Substitutions in an antibody Fv modelled against an Alcaligenaceae monooxygenase

The target is a monooxygenase from Alcaligenaceae, possibly one domain of a larger protein. Its site is largely helical, mixing charged side chains with hydrophobic patches. All structures and outcomes here are computed predictions, not laboratory measurements.

Target sequence: MHLTITKFQVSPHLTEADVVSMFEQSTERYAQIPGLLAKHYFVGPGRQAGGVYLWENEAQAKAVLGAEFAEAIRQRFGSAPTVESMYCPLSLDNARRSVRIA

Starting Fv: VH: QVQLVESGGGLVKPGGSLRLSCAASGFTFSNYSMNWVRQAPGKGLEWVGRIKSEVLRYTTDHAAPVKGRFAISRDDSENTLYLQMNSLKTEDTAVYYCTTQGYDKVGGFSVGLDVWGQGTMVTVSS VL: DIQMTQSPSSLSASVGDRVTITCRAGQSKSIDVNWYQQKPGKAPKLLIYATDKLQSGVPSRFSGSGSGTDFTLTISSLQREDFATYYCQQDIFGTSFGGGTKVEIK

Modelled complex:
């Protein structure tokens, strides 16, 4: 499995409610992306926002989180995202009582 | 090929009711938010409402002029979108289109109304 | 919802002309604009999404631009099949259409 974390700064013209609404809008598409196992959207301090993604493999993450994605985030939120990539050997989901092993 | 076909339009008196249907084919209907858009004769486009997919629990939203009078529903097993119109007014006279919500391939943001049906005419007249 | 004001409401042009249609948002928020073409008796057709991106199958003579509150659809060399009504739309903060621009043959 592969984990990615995206982070960006939110334009001062957007409220937190605006950001959450824009995140909700995207969920139908992300629910259909092959190999995306889970995504957590976040809003953090200092106008930071982003997502945590769990993927079946790195190739699927790279197919989605490239330059086109960066442009989409810049256009909608006002800044280009940083993208961190990590090997994910193990995933635990207590709410679903499941464990995934890489 | 992706296709949307509206039906159920016609003449109805003010205060009456009508149900529109939209038959979908050529795509996985259950994965998409669906919209209704109307156009009065000689006028512009007006969004009526949206119903979200199953993953977003079929939540609905409506334009202010129709809120409380119109109800959007869907039957994913029949690939069909519905618009129930109650307490109809003469200002509801329009061609009614069903359309899919588009999204960009990587960001997941809304990118407009991608696929449109041919429309069905609703005339509200005494 | 963000009110979208489209101008002009109509224009006359000849084949080969460069045509520019504008759309103004009533609020200064980060939005993108979509553009639709509609011919008489037909459903609208999506042309441009995310301000400047061409929908599949749309000729390259169509282009979109803009930011902030001001957005533009440009047809670089008008063709006979381009005589239609054009609508702008935003769907980031609610859903709203402009009033339309009818492009007529001169």
């Amino acid at each position: 499995m592969h984990l990615t974390i995206t982070k960006f700064q939110v334009s001062p013209h957007l409220t937190e409610a605006d950001v959450v609404s824009m995140f909700e809008q995207s969920t139908e598409r992300y629910a259909q992306i092959p190999g995306l196992l889970a995504k957590h959207y976040f809003v953090g301090p200092g106008r930071q926002a982003g997502g945590v993604y769990l993927w079946e493999n790195e190739a699927q993450a790279k197919a989605v989180l490239g330059a086109e994605f960066a442009e989409a985030i810049r256009q909608r939120f006002g800044s280009a995202p940083t993208v961190e990539s990590m090997y994910c050997p193990l995933s635990l989901d207590n709410a679903r009582r499941s464990v995934r092993i890489a | 090929q992706v296709q949307l076909v509206e039906s159920g339009g016609g003449l109805v008196k003010p205060g009456g009711s009508l149900r529109l249907s939209c038959a979908a084919s050529g795509f996985t209907f259950s994965n998409y938010s669906m919209n209704w858009v109307r156009q009065a004769p000689g006028k512009g486009l007006e969004w009526v409402g949206r119903i979200k997919s199953e993953v977003l629990r079929y939540t609905t939203d409506h334009a202010a002029p129709v809120k409380g009078r119109f109800a959007i529903s869907r039957d994913d097993s029949e690939n069909t979108l519905y618009l129930q119109m109650n307490s109809l007014k003469t200002e509801d006279t329009a061609v009614y289109y069903c359309t899919t919500q588009g999204y960009d391939k990587v960001g997941g943001f809304s990118v407009g109304l991608d696929v449109w049906g041919q429309g069905t005419m609703v005339t509200v007249s005494s | 919802d963000i009110q979208m004001t489209q101008s002009p409401s109509s224009l006359s042009a000849s084949v080969g002309d460069r045509v520019t249609i504008t759309c103004r948002a009533g609020q200064s928020k980060s939005i993108d604009v979509n553009w639709y073409q509609q011919k008489p008796g037909k459903a609208p057709k999506l042309l441009i999404y995310a301000t400047d991106k061409l929908q599949s199958g749309v000729p390259s003579r169509f282009s979109g631009s803009g930011s902030g509150t001001d957005f533009t659809l440009t047809i670089s060399s008008l063709q006979r099949e381009d005589f239609a009504t054009y609508y702008c739309q935003q769907d980031i903060f609610g859903t709203s259409f402009g009033g339309g621009t009818k492009v007529e043959i001169k």

Numbering is sequential along each chain. Binder residues are marked VH or VL, and unmarked residues belong to the target. Initially, CDR-H1 and CDR-H2 meet Glu28, Ala31 and Gln32, CDR-H3 reaches from Arg29 and Tyr30 to Arg76 and Phe77, and VL lies against Asp18, Met22 and Arg76.

(1) VH p.Ser33Asn/VH p.Gly108Leu/VL p.Ala50Val is far less likely to bind than the starting design, by the model. VH Ser33 originally hydrogen-bonds to Glu28, while VH Gly108 and VL Ala50 only graze the target. All three side chains grow, which may crowd the interface, but the variant yields no reliable complex in which to check this.

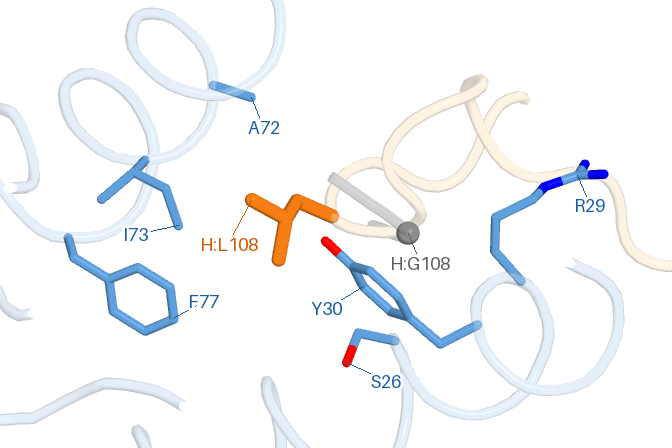
VH p.Gly108Leu near Ser26, Arg29, Tyr30 and Ile73, with the old side chain gray, the new one orange and target residues blue. Dashes in these pictures mark polar contacts in a single prediction; the text follows the consensus of the predictions, so the two can differ.

(2) VH p.Asn31Asp/VH p.Gly108Leu/VL p.Lys29Arg is predicted to impair binding severely. VH Asn31 normally contacts Gln32, and VL Lys29 pairs with Asp18, as arginine could in principle. Again the Fv cannot be placed with confidence. The recurrence of VH Leu108 makes it a suspect, although it is never tested alone.

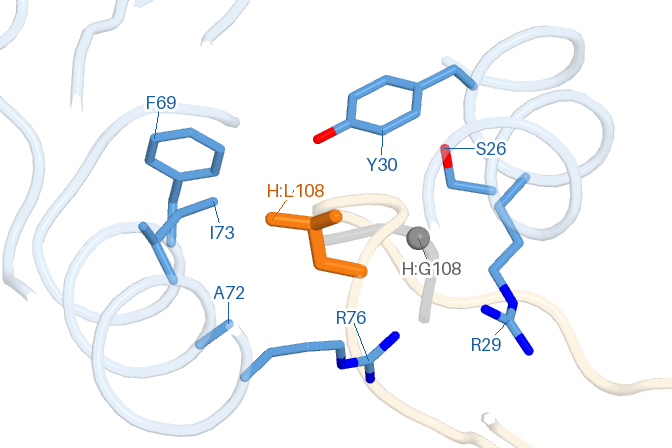
VH p.Gly108Leu amid Ser26, Tyr30, Phe69 and Arg76.

(3) VH p.Gly107Trp/VH p.Ser110Glu/VL p.Asp91Ala underperforms heavily in silico. The original residues form backbone hydrogen bonds: VH Gly107 with Tyr30, VH Ser110 with Gln25 and Arg76, and VL Asp91 with Gln25. No dependable arrangement emerges. Such bonds require precise loop geometry, which added bulk or relocated charge could disturb.

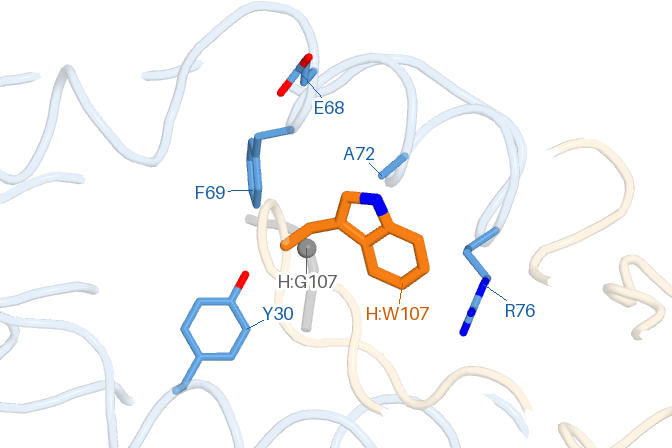
VH p.Gly107Trp beside Tyr30, Glu68 and Phe69.

(4) VH p.Ser33Arg/VH p.Ser53Arg/VH p.Val106Trp is expected to be a much weaker binder. Both serines hydrogen-bond to Glu28, and VH Val106 rests against Val64, Glu68 and Phe69. Arginine complements glutamate in charge, but these larger side chains may not fit where compact ones sit. The model finds no convincing complex, leaving the cause open.

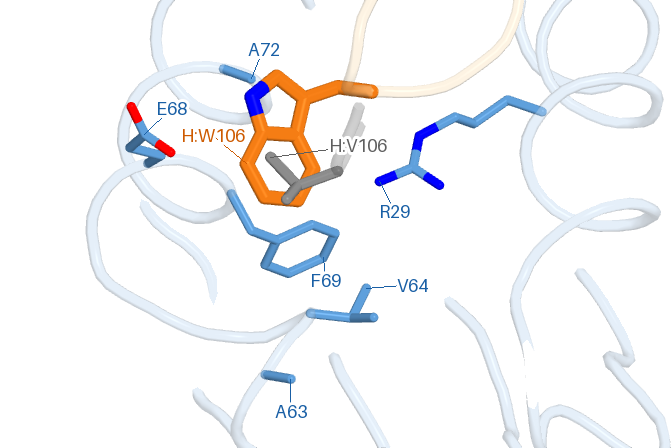
VH p.Val106Trp near Val64, Glu68 and Phe69.

(5) VH p.Lys105Arg/VH p.Gly107Phe/VH p.Phe109Ile sharply impairs predicted binding, so the starting design remains the running best. VH Lys105 and VH Gly107 make backbone hydrogen bonds with Arg29 and Tyr30, while VH Phe109 lies against Ala72, Ile73, Arg76 and Phe77. The variant has no trustworthy placement. Losing that broad ring may matter, as may putting an aromatic at VH 107, a feature shared with variant 3.

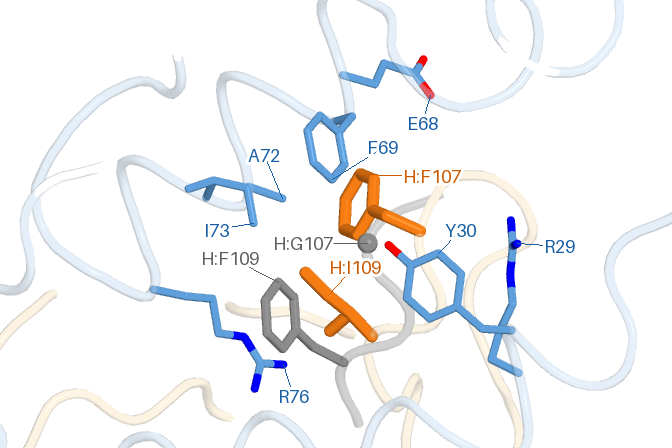
VH p.Phe109Ile and VH p.Gly107Phe among Tyr30, Phe69, Ile73 and Arg76.

(6) VH p.Asn31Tyr/VH p.Gly108Tyr/VL p.Lys29His performs about as well as the running best in silico and is not retained. VH Tyr108 nestles among Met22, Phe23, Tyr30, Ile73 and Phe77 and hydrogen-bonds to Lys39, so this position can accept bulk. However, VL His29 loses the Asp18 salt bridge, VH Tyr31 touches Gln32 without the backbone bond, and VH Phe109 leaves Phe77. Gains and losses plausibly cancel.

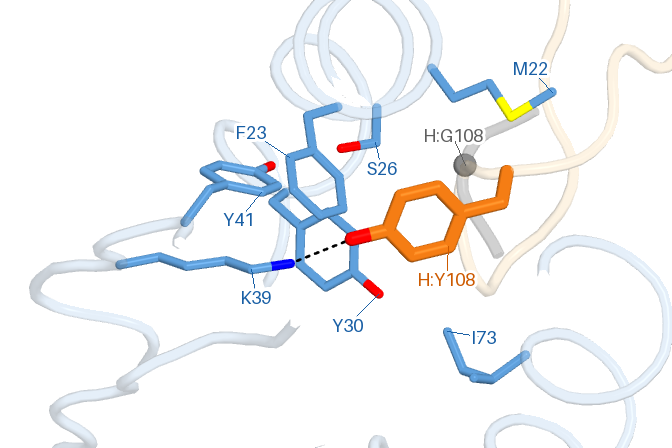
VH p.Gly108Tyr with Met22, Phe23, Tyr30 and Lys39, the old binder overlaid on the new pose.

(7) VH p.Lys52Arg/VL p.Ser28Leu leaves predicted binding essentially unchanged and is set aside. Before and after, VH 52 only brushes Glu28 and VL 28 only brushes His13. Neither the longer cation nor the hydrophobic leucine gains a firm contact, consistent with their peripheral positions.

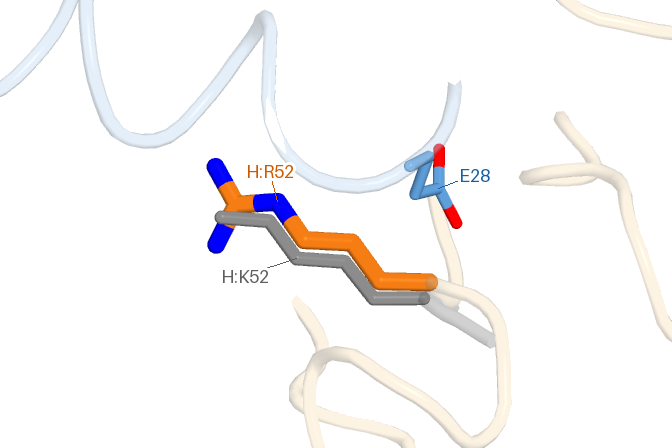
VH p.Lys52Arg near Glu28.

(8) VL p.Ser28Asp is predicted to improve binding and becomes the running best. The aspartate, like the serine, stays at the fringe of His13. Elsewhere, VH Ser110 gains a hydrogen bond to Gln25 and loses its backbone bond to Arg76. Since leucine here brought no evident gain, the negative charge may help, but the contacts offer no direct explanation.

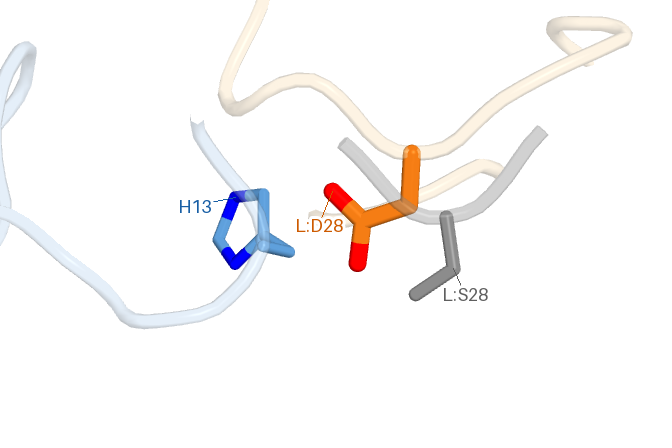
VL p.Ser28Asp near His13.

(9) VH p.Asn31Leu/VH p.Tyr103His/VL p.Ser30Phe outperforms the running best in silico, and all three substitutions are carried forward. VL Phe30 keeps the serine's backbone bond to Arg76 and spreads its ring across Ser11, His13, Leu14, Phe77 and Gly78. VH Leu31 still touches Gln32 but no longer hydrogen-bonds to it. VH His103 trades the tyrosine's Glu28 bond for one to the Gln25 backbone. The newly covered surface is a plausible source of the gain, though no substitution is isolated.

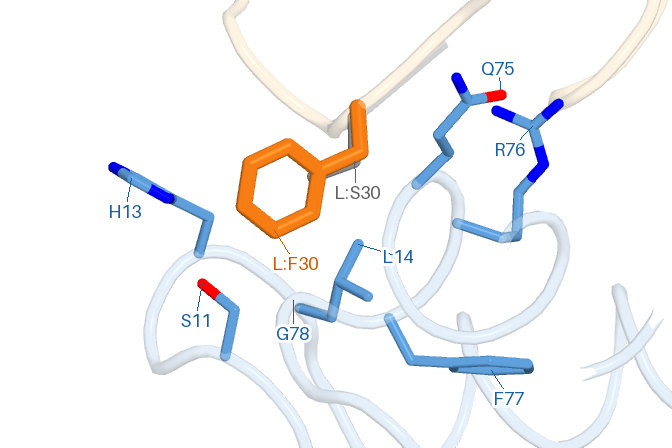
VL p.Ser30Phe with Ser11, His13, Leu14, Arg76 and Phe77.

(10) VH p.Leu31Asn/VH p.Lys105Leu/VL p.Lys29Phe is much less likely to bind, by the model. VH Asn31 hydrogen-bonds to Gln32, and VH Leu105 preserves the backbone bond to Arg29. VL Phe29, however, forfeits the Asp18 salt bridge and finds no lasting partner, while VL Phe30 slips off Ser11. Removing a cation facing an aspartate probably contributes.

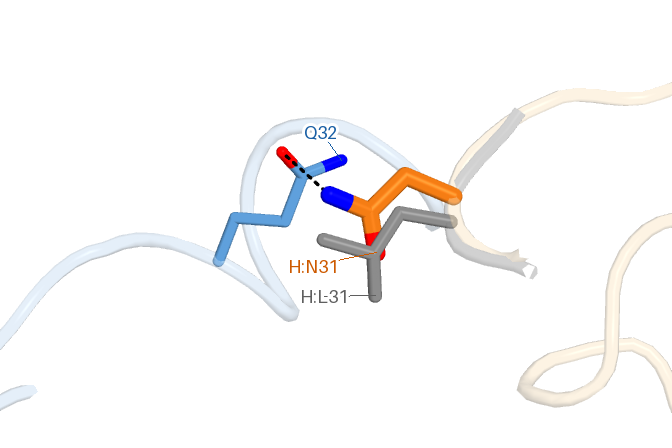
VH p.Leu31Asn beside Gln32.

(11) VH p.Leu31Asn/VH p.Tyr32Ser/VL p.Lys29Phe also underperforms by a wide margin in silico. VH Asn31 again bonds to Gln32, and VH 32 remains marginal to Glu28. VL Phe29 merely skims His13 and Asp18, and VL Phe93 loses Met22. The missing salt bridge is again a candidate, but the VH 31 reversion also recurs, and variant 6 lost that bridge without a net penalty.

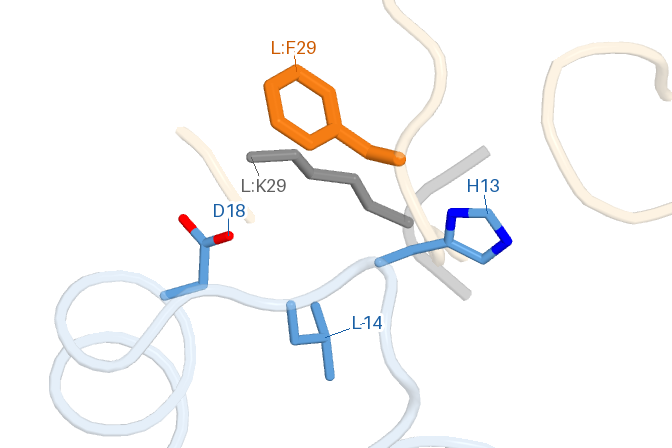
VL p.Lys29Phe near His13, Leu14 and Asp18.

(12) VH p.Ser33Val alone is expected to give a far weaker binder. Valine still touches Glu28, but the serine's hydrogen bonds disappear, and VH Ser53 and VH Val55 no longer nestle against that residue. The likely cost is a carboxylate deprived of a polar partner and given a nonpolar neighbour.

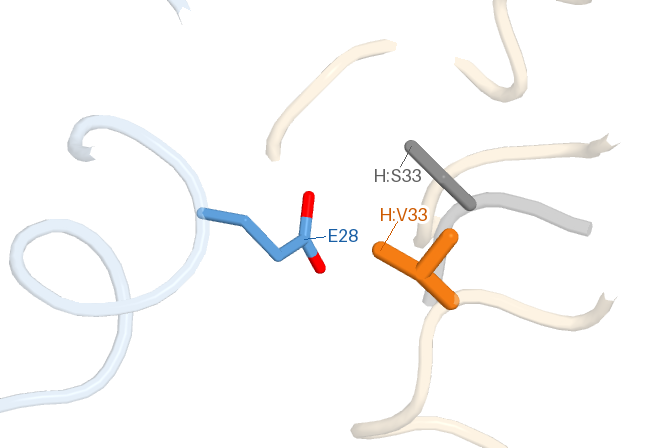
VH p.Ser33Val next to Glu28.

(13) VH p.Ser33Val/VH p.Gly112Trp is more likely to bind than the running best, by the model, and replaces it. VH Val33 again lacks hydrogen bonds to Glu28, and VH Ser53 loses its own, but VH Gln101 and VH His103 now supply them. Comparison with variant 12 attributes the rescue to VH Trp112, although neither it nor the glycine holds a steady target contact. It may reshape CDR-H3 so that these donors reach the carboxylate.

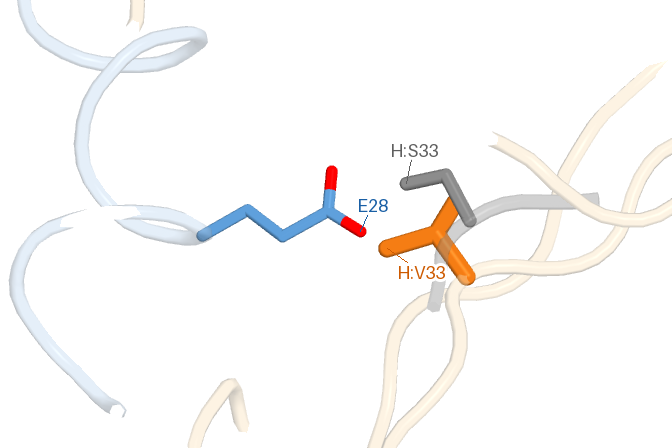
VH p.Ser33Val and the target's Glu28.

(14) VH p.Tyr32Ser/VH p.Lys52Arg/VL p.Asp32Asn is expected to be a stronger binder and becomes the running best. Neither new VH residue engages the target steadily. VL Asn32 gives up the salt bridge to Arg76, but VL Asp91 takes it over, and VL Lys29 gains a hydrogen bond to the His13 backbone. This rearrangement may seat VL better, though individual contributions are unresolved.

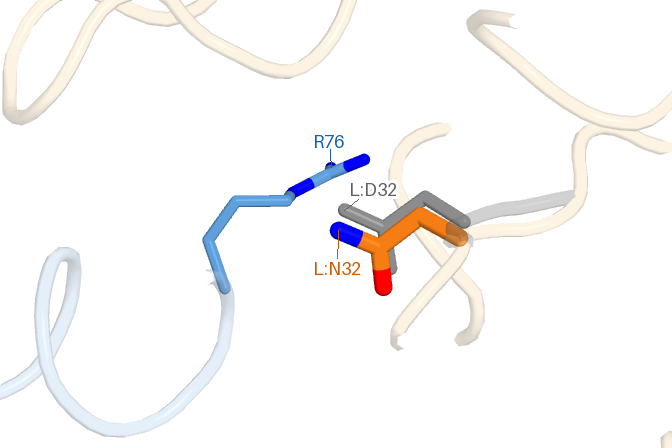
VL p.Asp32Asn beside Arg76.

(15) VH p.Gly108Tyr is predicted to impair binding. Where glycine makes only glancing contact, tyrosine presses against Ser26, Arg29, Tyr30 and Ile33, a different placement from that in variant 6. VH Ser53 regains a hydrogen bond to Glu28, but VH Gln101 and VH His103 lose theirs, and VH Gly107 loses its bond to Tyr30. In this background, the ring appears to displace the loop's polar contacts.

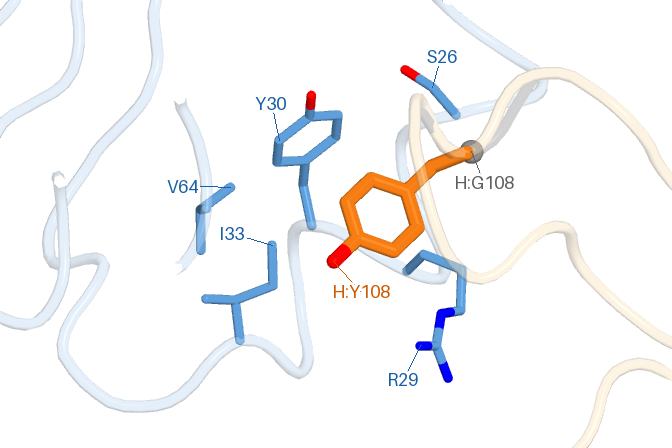
VH p.Gly108Tyr among Ser26, Arg29, Tyr30 and Ile33.

(16) VH p.Gln101Tyr/VH p.Val106Asp/VL p.Phe30Glu underperforms markedly in silico. VH Tyr101 leans on Gln25 instead of bonding to Glu28, which also loses its bond from VH His103. VH Asp106 brings a negative charge against Glu68. VL Glu30 hydrogen-bonds to Ser11 and still touches His13, but abandons Leu14, Arg76 and Gly78. Lost hydrogen bonds, charge repulsion and reduced burial could each contribute.

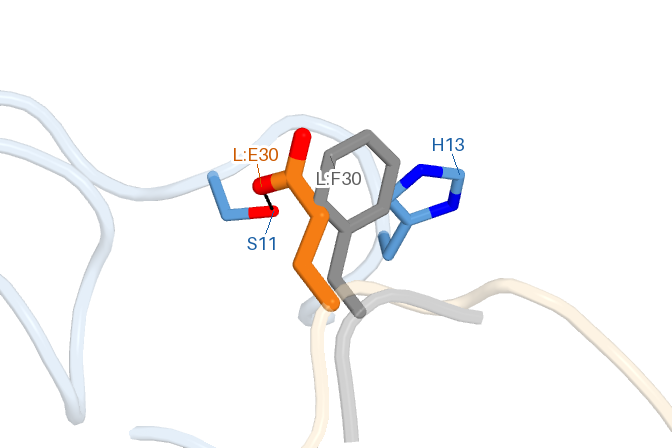
VL p.Phe30Glu with Ser11 and His13, the old binder overlaid on the new pose.

Variant 14 is the best design overall, with a confidently modelled interface and much better predicted binding than the start. It carries VH p.Asn31Leu/p.Tyr32Ser/p.Ser33Val/p.Lys52Arg/p.Tyr103His/p.Gly112Trp and VL p.Ser28Asp/p.Ser30Phe/p.Asp32Asn.

Final Fv: VH: QVQLVESGGGLVKPGGSLRLSCAASGFTFSLSVMNWVRQAPGKGLEWVGRIRSEVLRYTTDHAAPVKGRFAISRDDSENTLYLQMNSLKTEDTAVYYCTTQGHDKVGGFSVWLDVWGQGTMVTVSS VL: DIQMTQSPSSLSASVGDRVTITCRAGQDKFINVNWYQQKPGKAPKLLIYATDKLQSGVPSRFSGSGSGTDFTLTISSLQREDFATYYCQQDIFGTSFGGGTKVEIK

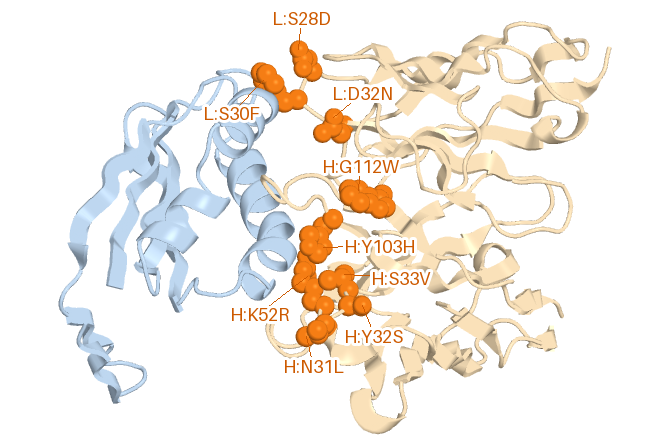
The whole final complex, with the target pale blue, the binder pale orange and side chains that differ from the start as orange spheres.

The predictions favor hydrogen-bond donors around Glu28, either serines at VH 33 and VH 53 or VH Gln101 and VH His103 supported by VH Trp112. They favor hydrophobic side chains along the rest of the site: VH Phe109 against Met22, Ile73 and Phe77, VL Ile92 and VL Phe93 over Met22, and VL Phe30 across His13 and Leu14. The preferred design matches charges, with VL Lys29 facing Asp18 and VL Asp91 facing Arg76, and has aspartate at peripheral VL 28. It keeps glycines at VH 107 and VH 108, in a loop whose backbone bonds to Arg29 and Tyr30.

The predictions argue against removing a Glu28 donor without replacement, or adding bulk at VH 108 at the expense of hydrogen bonds. More tentatively, because these changes appear only in combinations, they disfavor aromatics at VH 107, tryptophan or an acid at VH 106, and loss of the VL 29 cation or the VL 30 ring.